The target was a cytoplasmic protein from Candidatus Roizmanbacteria, or possibly one domain of it.

Target sequence: MSKSVLIHQRINRISGQLKGIDNMITQGRECKDILLQINAIKAAINNLGLELAKGELCKVAPGDSKTVNQILTEVSRL

Starting minibinder sequence: DISFDEVKKIVSKLMGGAKTAEALFSLPSDGREIKVKLTKLDDNKTIIVEVEDIKKGIKAEEELKYEPTQRIDVLATMAYLLVEAGDEQLKQQ

Predicted starting complex, target first:
């Protein structure tokens, strides 16, 4: 399965998880349950970022240390 | 190409206590042998990332600044980015 397909699948899963939060709020679920789900979504977004960083989208031209350092700064916050 | 899982292994050795760790990569696509060596400095916030083309005898080196509390997956991804950048630089020489 290509990396592009896997990235889109991850994005679709995250979108579904956000809709799940909306439904939990509508259903009157407890705050702690909603916050646990929000933390799961944060983890999924972070993992999406790590997968993107390892792929072609984040490949940088040889010698472009400025762009590499900018990407490293953002990765370090995941 | 250079395996992320192998880079993560040597990062894990460093974060587990080793001062230095290295791996050799034989790249079938272009026949190059690449040595990756990571060295954790005594300041506990700097890893030296060395990438060497063994056959040509040329080397790229960068500093990786890190926080000791960062997740291993994050540290490995940061190291991998510098390894890939170093390898790409050596390809152009």
């Amino acid at each position: 399965m290509s990396k592009s397909v896997l990235i889109h699948q991850r994005i679709n899963r995250i979108s579904g998880q956000l809709k799940g939060i909306d439904n939990m709020i509508t259903q009157g679920r407890e705050c702690k349950d909603i916050l646990l789900q929000i933390n799961a979504i944060k983890a999924a977004i972070n993992n999406l970022g790590l997968e993107l960083a390892k792929g072609e989208l984040c490949k940088v031209a040889p010698g472009d240390s400025k762009t590499v350092n900018q990407i490293l700064t953002e990765v370090s916050r995941l | 190409d250079i395996s992320f899982d192998e880079v993560k292994k040597i990062v894990s050795k460093l974060m587990g206590g080793a001062k230095t760790a290295e791996a050799l990569f034989s790249l079938p696509s272009d026949g190059r042998e690449i040595k990756v060596k990571l060295t954790k400095l005594d300041d506990n916030k700097t890893i030296i990332v060395e990438v060497e083309d063994i056959k040509k005898g040329i080397k790229a080196e960068e500093e990786l600044k890190y926080e000791p509390t960062q997740r291993i997956d994050v540290l490995a991804t940061m190291a991998y980015l510098l390894v890939e950048a170093g390898d790409e630089q050596l390809k152009q020489q």

All structures and changes in binding were predicted by a model, and none was measured in the lab.

The first mutant carried E84R in the binder's second helix, where Glu84 only grazed target Lys59. Its predicted effect on binding was favorable, and it became the parent. Arg84 lay against Lys59 and hydrogen-bonded to the target backbone at Ala53, Lys54, Gly55 and Cys58. A target helix ends here, and its free carbonyl oxygens probably suited a positively charged donor better than a carboxylate.

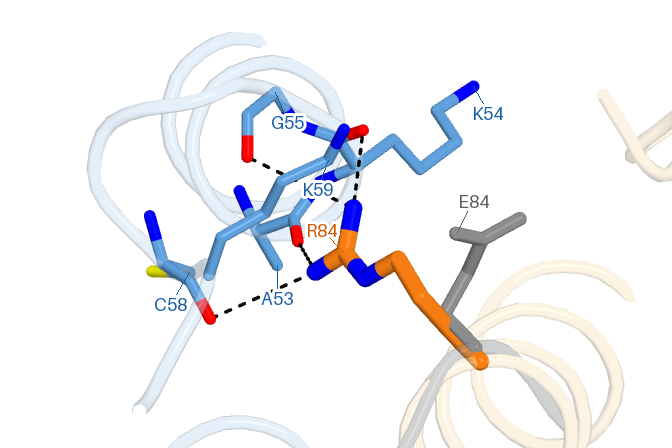
E84R is shown with the old side chain in gray, the new one in orange, and target Ala53, Lys54, Gly55, Cys58 and Lys59 in blue. In every panel, a dashed line is a polar contact in that particular model; the discussion ignores those that don't recur across predictions.

R84F replaced this backbone-binding arginine with an aromatic residue. The mutation was predicted to compromise affinity. Phe84 still touched target Lys59 but could not form the hydrogen bonds, suggesting that bulk alone was insufficient.

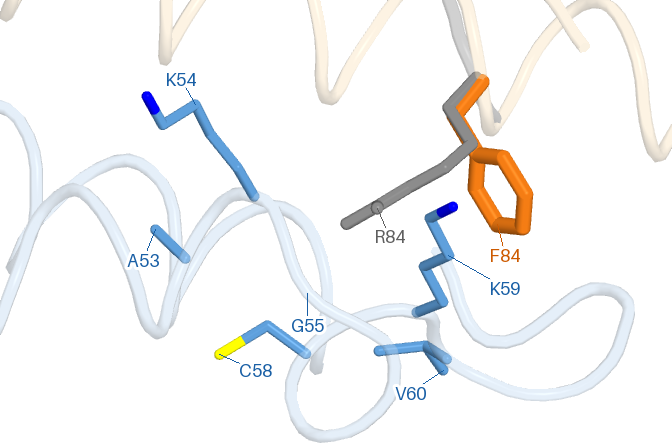
R84F is shown beside target Ala53 to Gly55 and Cys58 to Val60.

M78V altered a second-helix methionine that rested on target Leu72, Val75 and Ser76. Much weaker binding was computed, and the model could not place the binder reliably. The short, branched valine may have failed to reach the target helix.

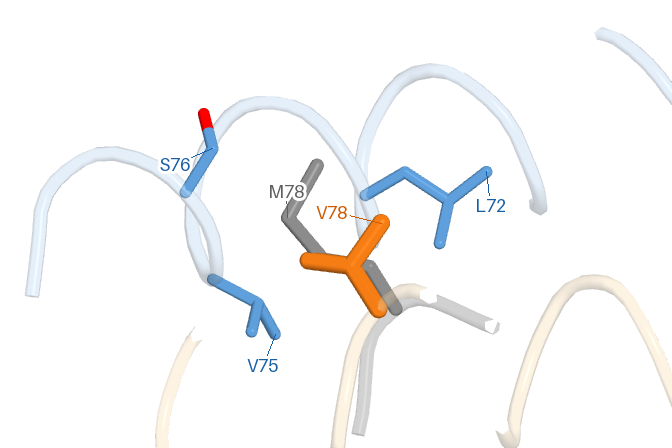
M78V is shown with target Leu72, Val75 and Ser76.

R71H changed a binder loop residue that lightly brushed target Asn47, Leu50 and Leu78. Given this mutation, the model expected greatly diminished binding. His71 made no lasting contact, and binder Arg84 lost its hydrogen bond to target Gly55. These small changes did not fully explain so large a decline.

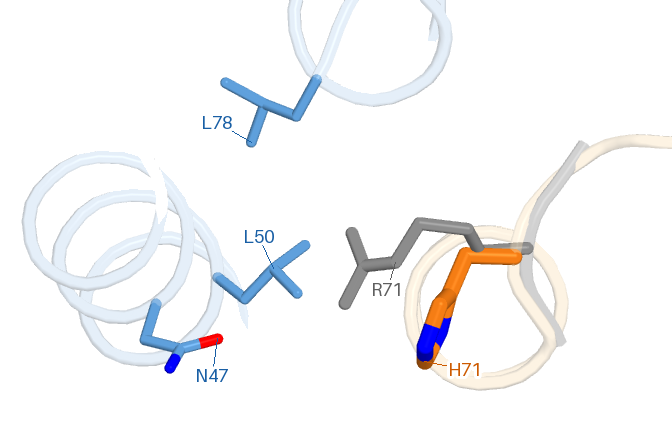
R71H is shown near target Asn47, Leu50 and Leu78.

T77I removed the hydroxyl from a second-helix residue that contacted target Leu50 and Val75. With T77I introduced, predicted affinity fell sharply. Ile77 kept Val75 but touched target Ala53 and Lys54 instead of Leu50, while binder Gln70 lost its hydrogen bond to the backbone of target Ser76. The larger side chain may have changed how the helices met.

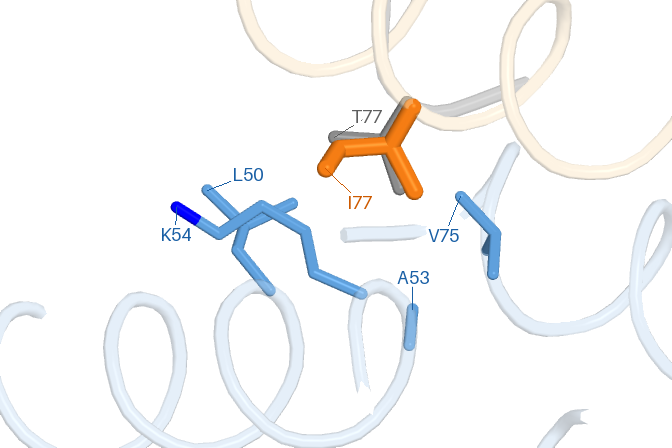
T77I is shown with target Leu50, Ala53, Lys54 and Val75.

T77Y placed an aromatic ring at the same site, next to target Leu50 and Val75. Due to this mutation, the modelled interaction was severely undermined. No dependable arrangement of the complex emerged. Both substitutions were consistent with limited room around Thr77.

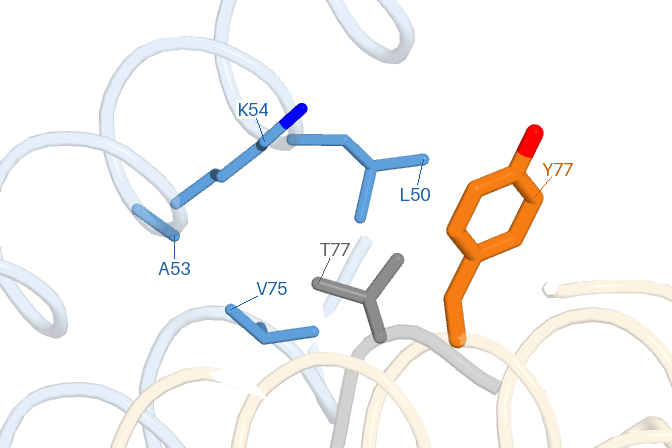
T77Y is shown with target Leu50, Ala53, Lys54 and Val75.

In the binder's first helix, F4Q replaced a ring that leaned on target Lys54. The predicted effect on binding was neutral, and the parent kept Phe4. Gln4 still touched Lys54, so an aromatic ring appeared unnecessary. Elsewhere, binder Arg71 gained a hydrogen bond to the backbone of target Leu78, and binder Asp73 and Thr77 reached target Leu50 and Lys54, respectively, without net benefit.

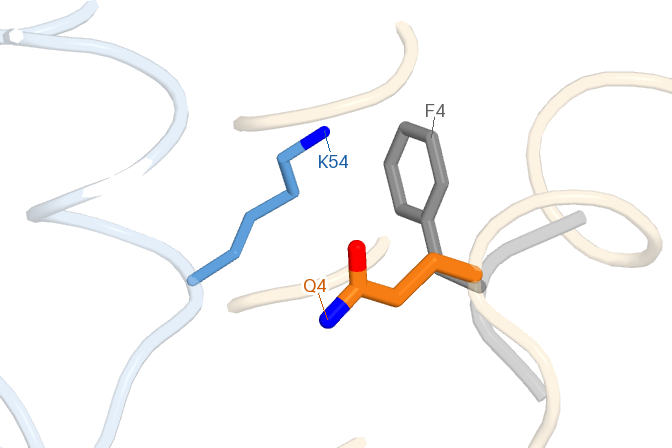
F4Q is shown beside target Lys54.

D30E lengthened an acidic binder loop residue that had no stable contact with the target. The mutation was predicted to spare affinity and was not carried forward. Glu30 also stayed clear of the target, which probably explained the lack of effect.

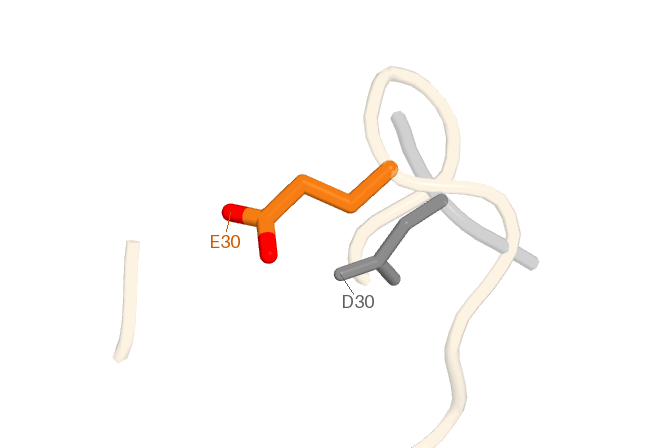
D30E is shown, with no target residue close enough to draw.

M78W put a bulky indole where binder Met78 met target Leu72, Val75 and Ser76. Computed binding was far weaker, and the binder's placement was uncertain. The rigid ring probably could not fit a space that accommodated flexible methionine.

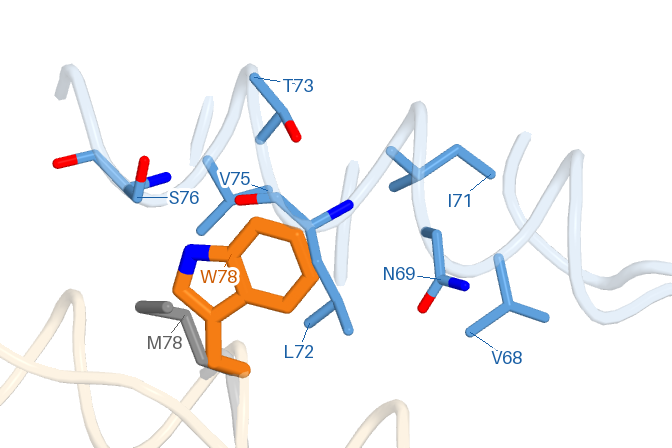
M78W is laid onto the parent's pose, among target residues including Val68, Leu72, Val75 and Ser76.

M78N presented a short, polar amide to the same target residues. Given M78N, the model expected binding to be much diminished. Asn78 touched target Leu72 and Val75 and hydrogen-bonded to Ser76, but the binder shifted. Its Gln70 lost the backbone bond to target Ser76, and its Arg84 lost those to target Ala53 and Lys54. The new polar contact apparently could not substitute for methionine's nonpolar reach.

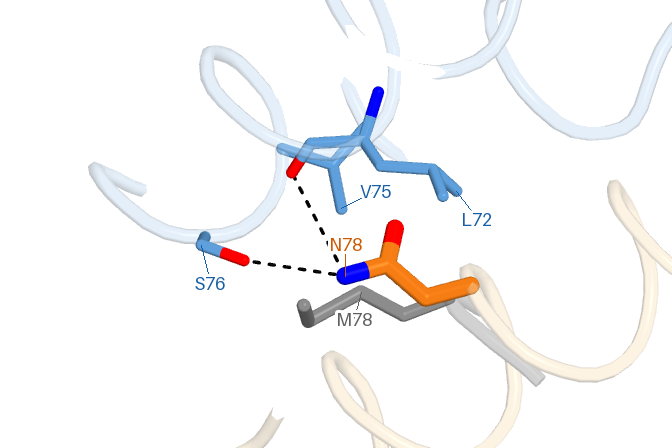
M78N is shown with target Leu72, Val75 and Ser76.

Near the end of the binder's second helix, Q92L replaced a glutamine that lay against target Pro62. With Q92L introduced, predicted affinity held steady, and the parent was retained. Leu92 made the same contact, suggesting that added hydrophobicity offered little here.

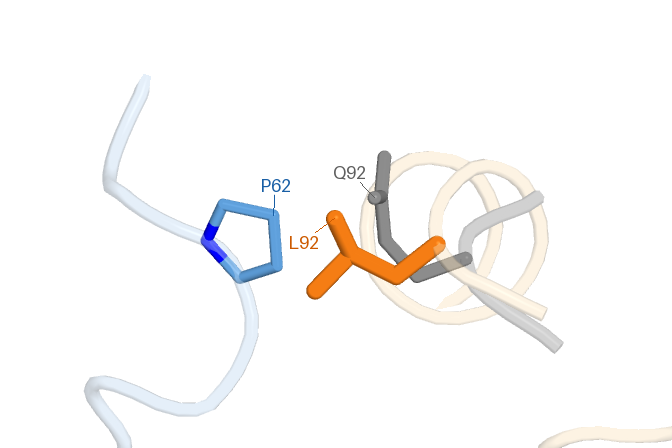
Q92L is shown beside target Pro62.

Y80A removed a second-helix ring that rested on target Lys54. The modelled interaction was undermined as a result. Ala80 had no persistent target contact, so the tyrosine had probably contributed by covering the aliphatic part of the lysine.

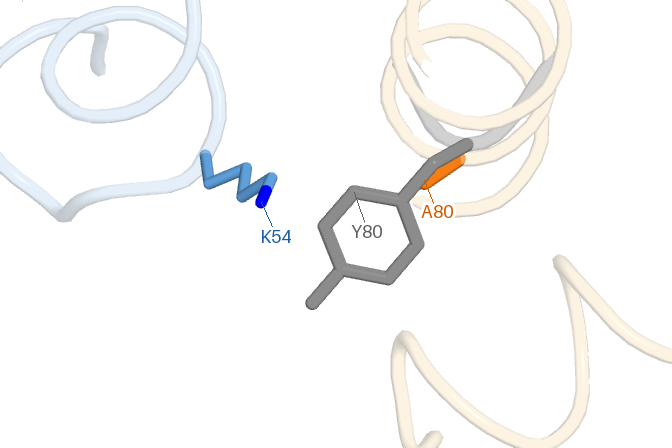
Y80A is shown beside target Lys54.

M78L exchanged the methionine facing target Leu72, Val75 and Ser76 for a hydrophobic residue of similar size. The prediction for binding was strongly unfavorable. The leucine kept those partners, although binder Leu82 lost contact with target Leu72. The contacts only partly explained the decline, but every substitution at this position pointed to a need for methionine's long, unbranched shape.

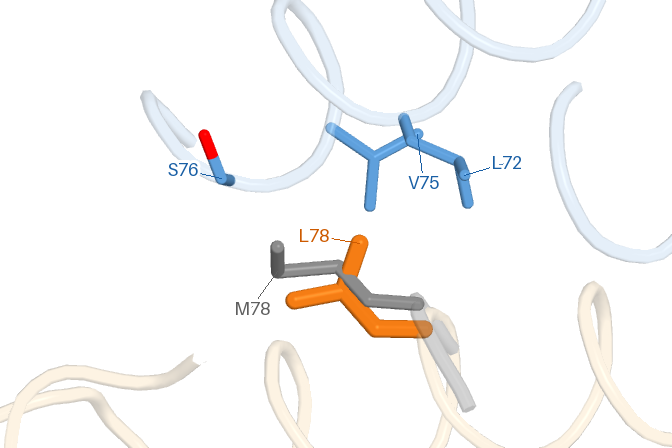
M78L is shown with target Leu72, Val75 and Ser76.

L81I moved the branch point of a second-helix leucine that, in the parent, touched target Ala53, Ile71 and Leu72. The mutation was predicted to boost affinity and joined E84R in the parent. Ile81 retained only the Leu72 contact, while binder Arg71 gained a hydrogen bond to the backbone of target Leu78. A subtle improvement in fit was possible, but that bond had also appeared in the neutral F4Q mutant, so the contacts left the gain unexplained.

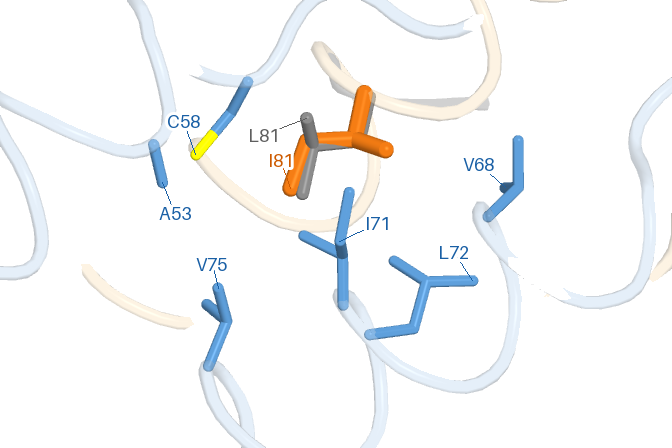
L81I is shown among target Ala53, Cys58, Val68, Ile71, Leu72 and Val75.

K45T removed a charge from a binder loop position with no consistent target contact. Computed binding was essentially unaltered, and Lys45 was kept. Thr45 did not engage the target either, as expected for a site outside the interface.

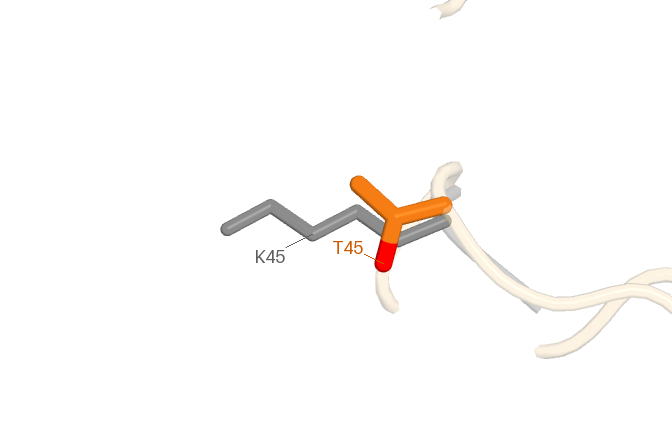
K45T is shown, with no target residue near enough to include.

I81V shortened the binder isoleucine that contacted target Leu72. Given this mutation, the model expected about the same binding, and Ile81 remained in the parent. Val81 touched target Ile71 and Leu72, and binder Glu88 gained a salt bridge with target Lys59. Valine and isoleucine both branch at the beta carbon, a shape that may have suited this site better than that of leucine.

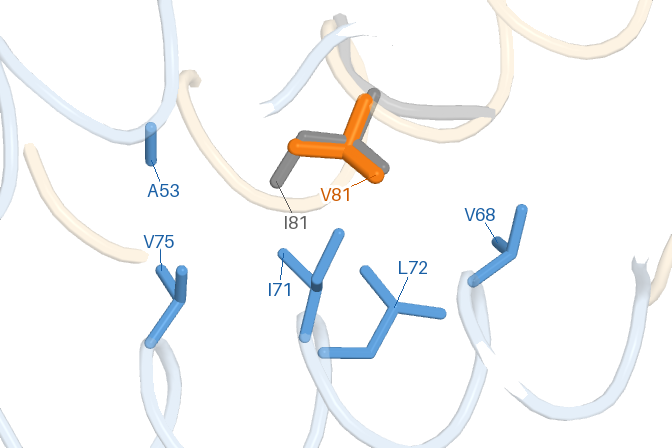
I81V is shown among target Ala53, Val68, Ile71, Leu72 and Val75.

A85Y enlarged a second-helix alanine that scarcely reached target Val68. With A85Y introduced, predicted affinity rose, and the mutation was kept. Tyr85 lay against target Val60, Pro62, Gly63, Asp64 and Val68 and hydrogen-bonded to the backbone of Gly63, Asp64 and Ser65. Binder Gln89 also gained contact with target Pro62. The ring probably filled vacant space beside the target loop while its hydroxyl engaged exposed backbone.

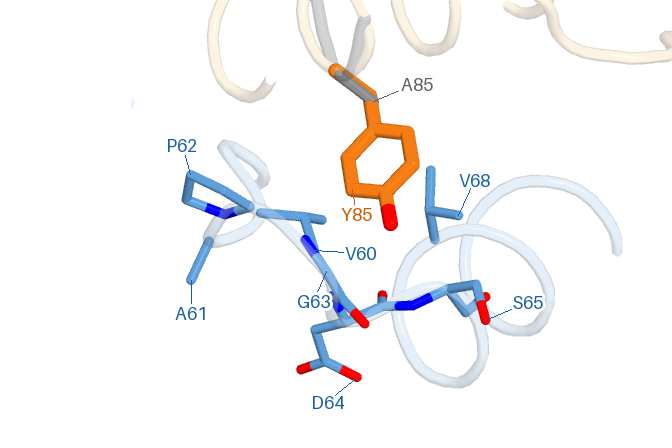
A85Y is shown beside target Val60 to Ser65 and Val68.

The best design combined E84R, L81I and A85Y. It had a confidently modelled interface and was predicted to bind far better than the starting minibinder.

Final sequence: DISFDEVKKIVSKLMGGAKTAEALFSLPSDGREIKVKLTKLDDNKTIIVEVEDIKKGIKAEEELKYEPTQRIDVLATMAYILVRYGDEQLKQQ

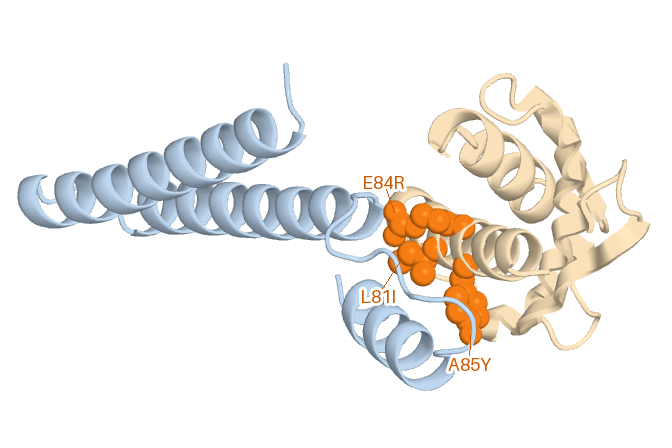
The final complex is shown with the target in pale blue, the binder in pale orange, and the side chains changed by E84R, L81I and A85Y as orange spheres.

Overall, the predictions favored a binder helix that fitted closely against target Leu72, Val75 and Ser76 and offered hydrogen bonds to the backbone in and around the target's Gly55 to Asp64 loop. That backbone was best served by arginine at binder position 84, a long cationic donor, and tyrosine at 85, a ring with a polar tip. Against the target helices, the preferred binder residues were flexible methionine at 78, compact threonine at 77, beta-branched isoleucine or valine at 81, and tyrosine at 80 to cover target Lys54. Arginine was also favored at binder position 71. Binder Gln70, Val74 and Leu82 contributed contacts but were not varied, while the substitutions at 4, 30, 45 and 92 made little difference. The predictions argued most strongly against replacing Met78, enlarging Thr77 or putting histidine at 71, and also against removing the ring at 80 or the hydrogen-bond donors at 84.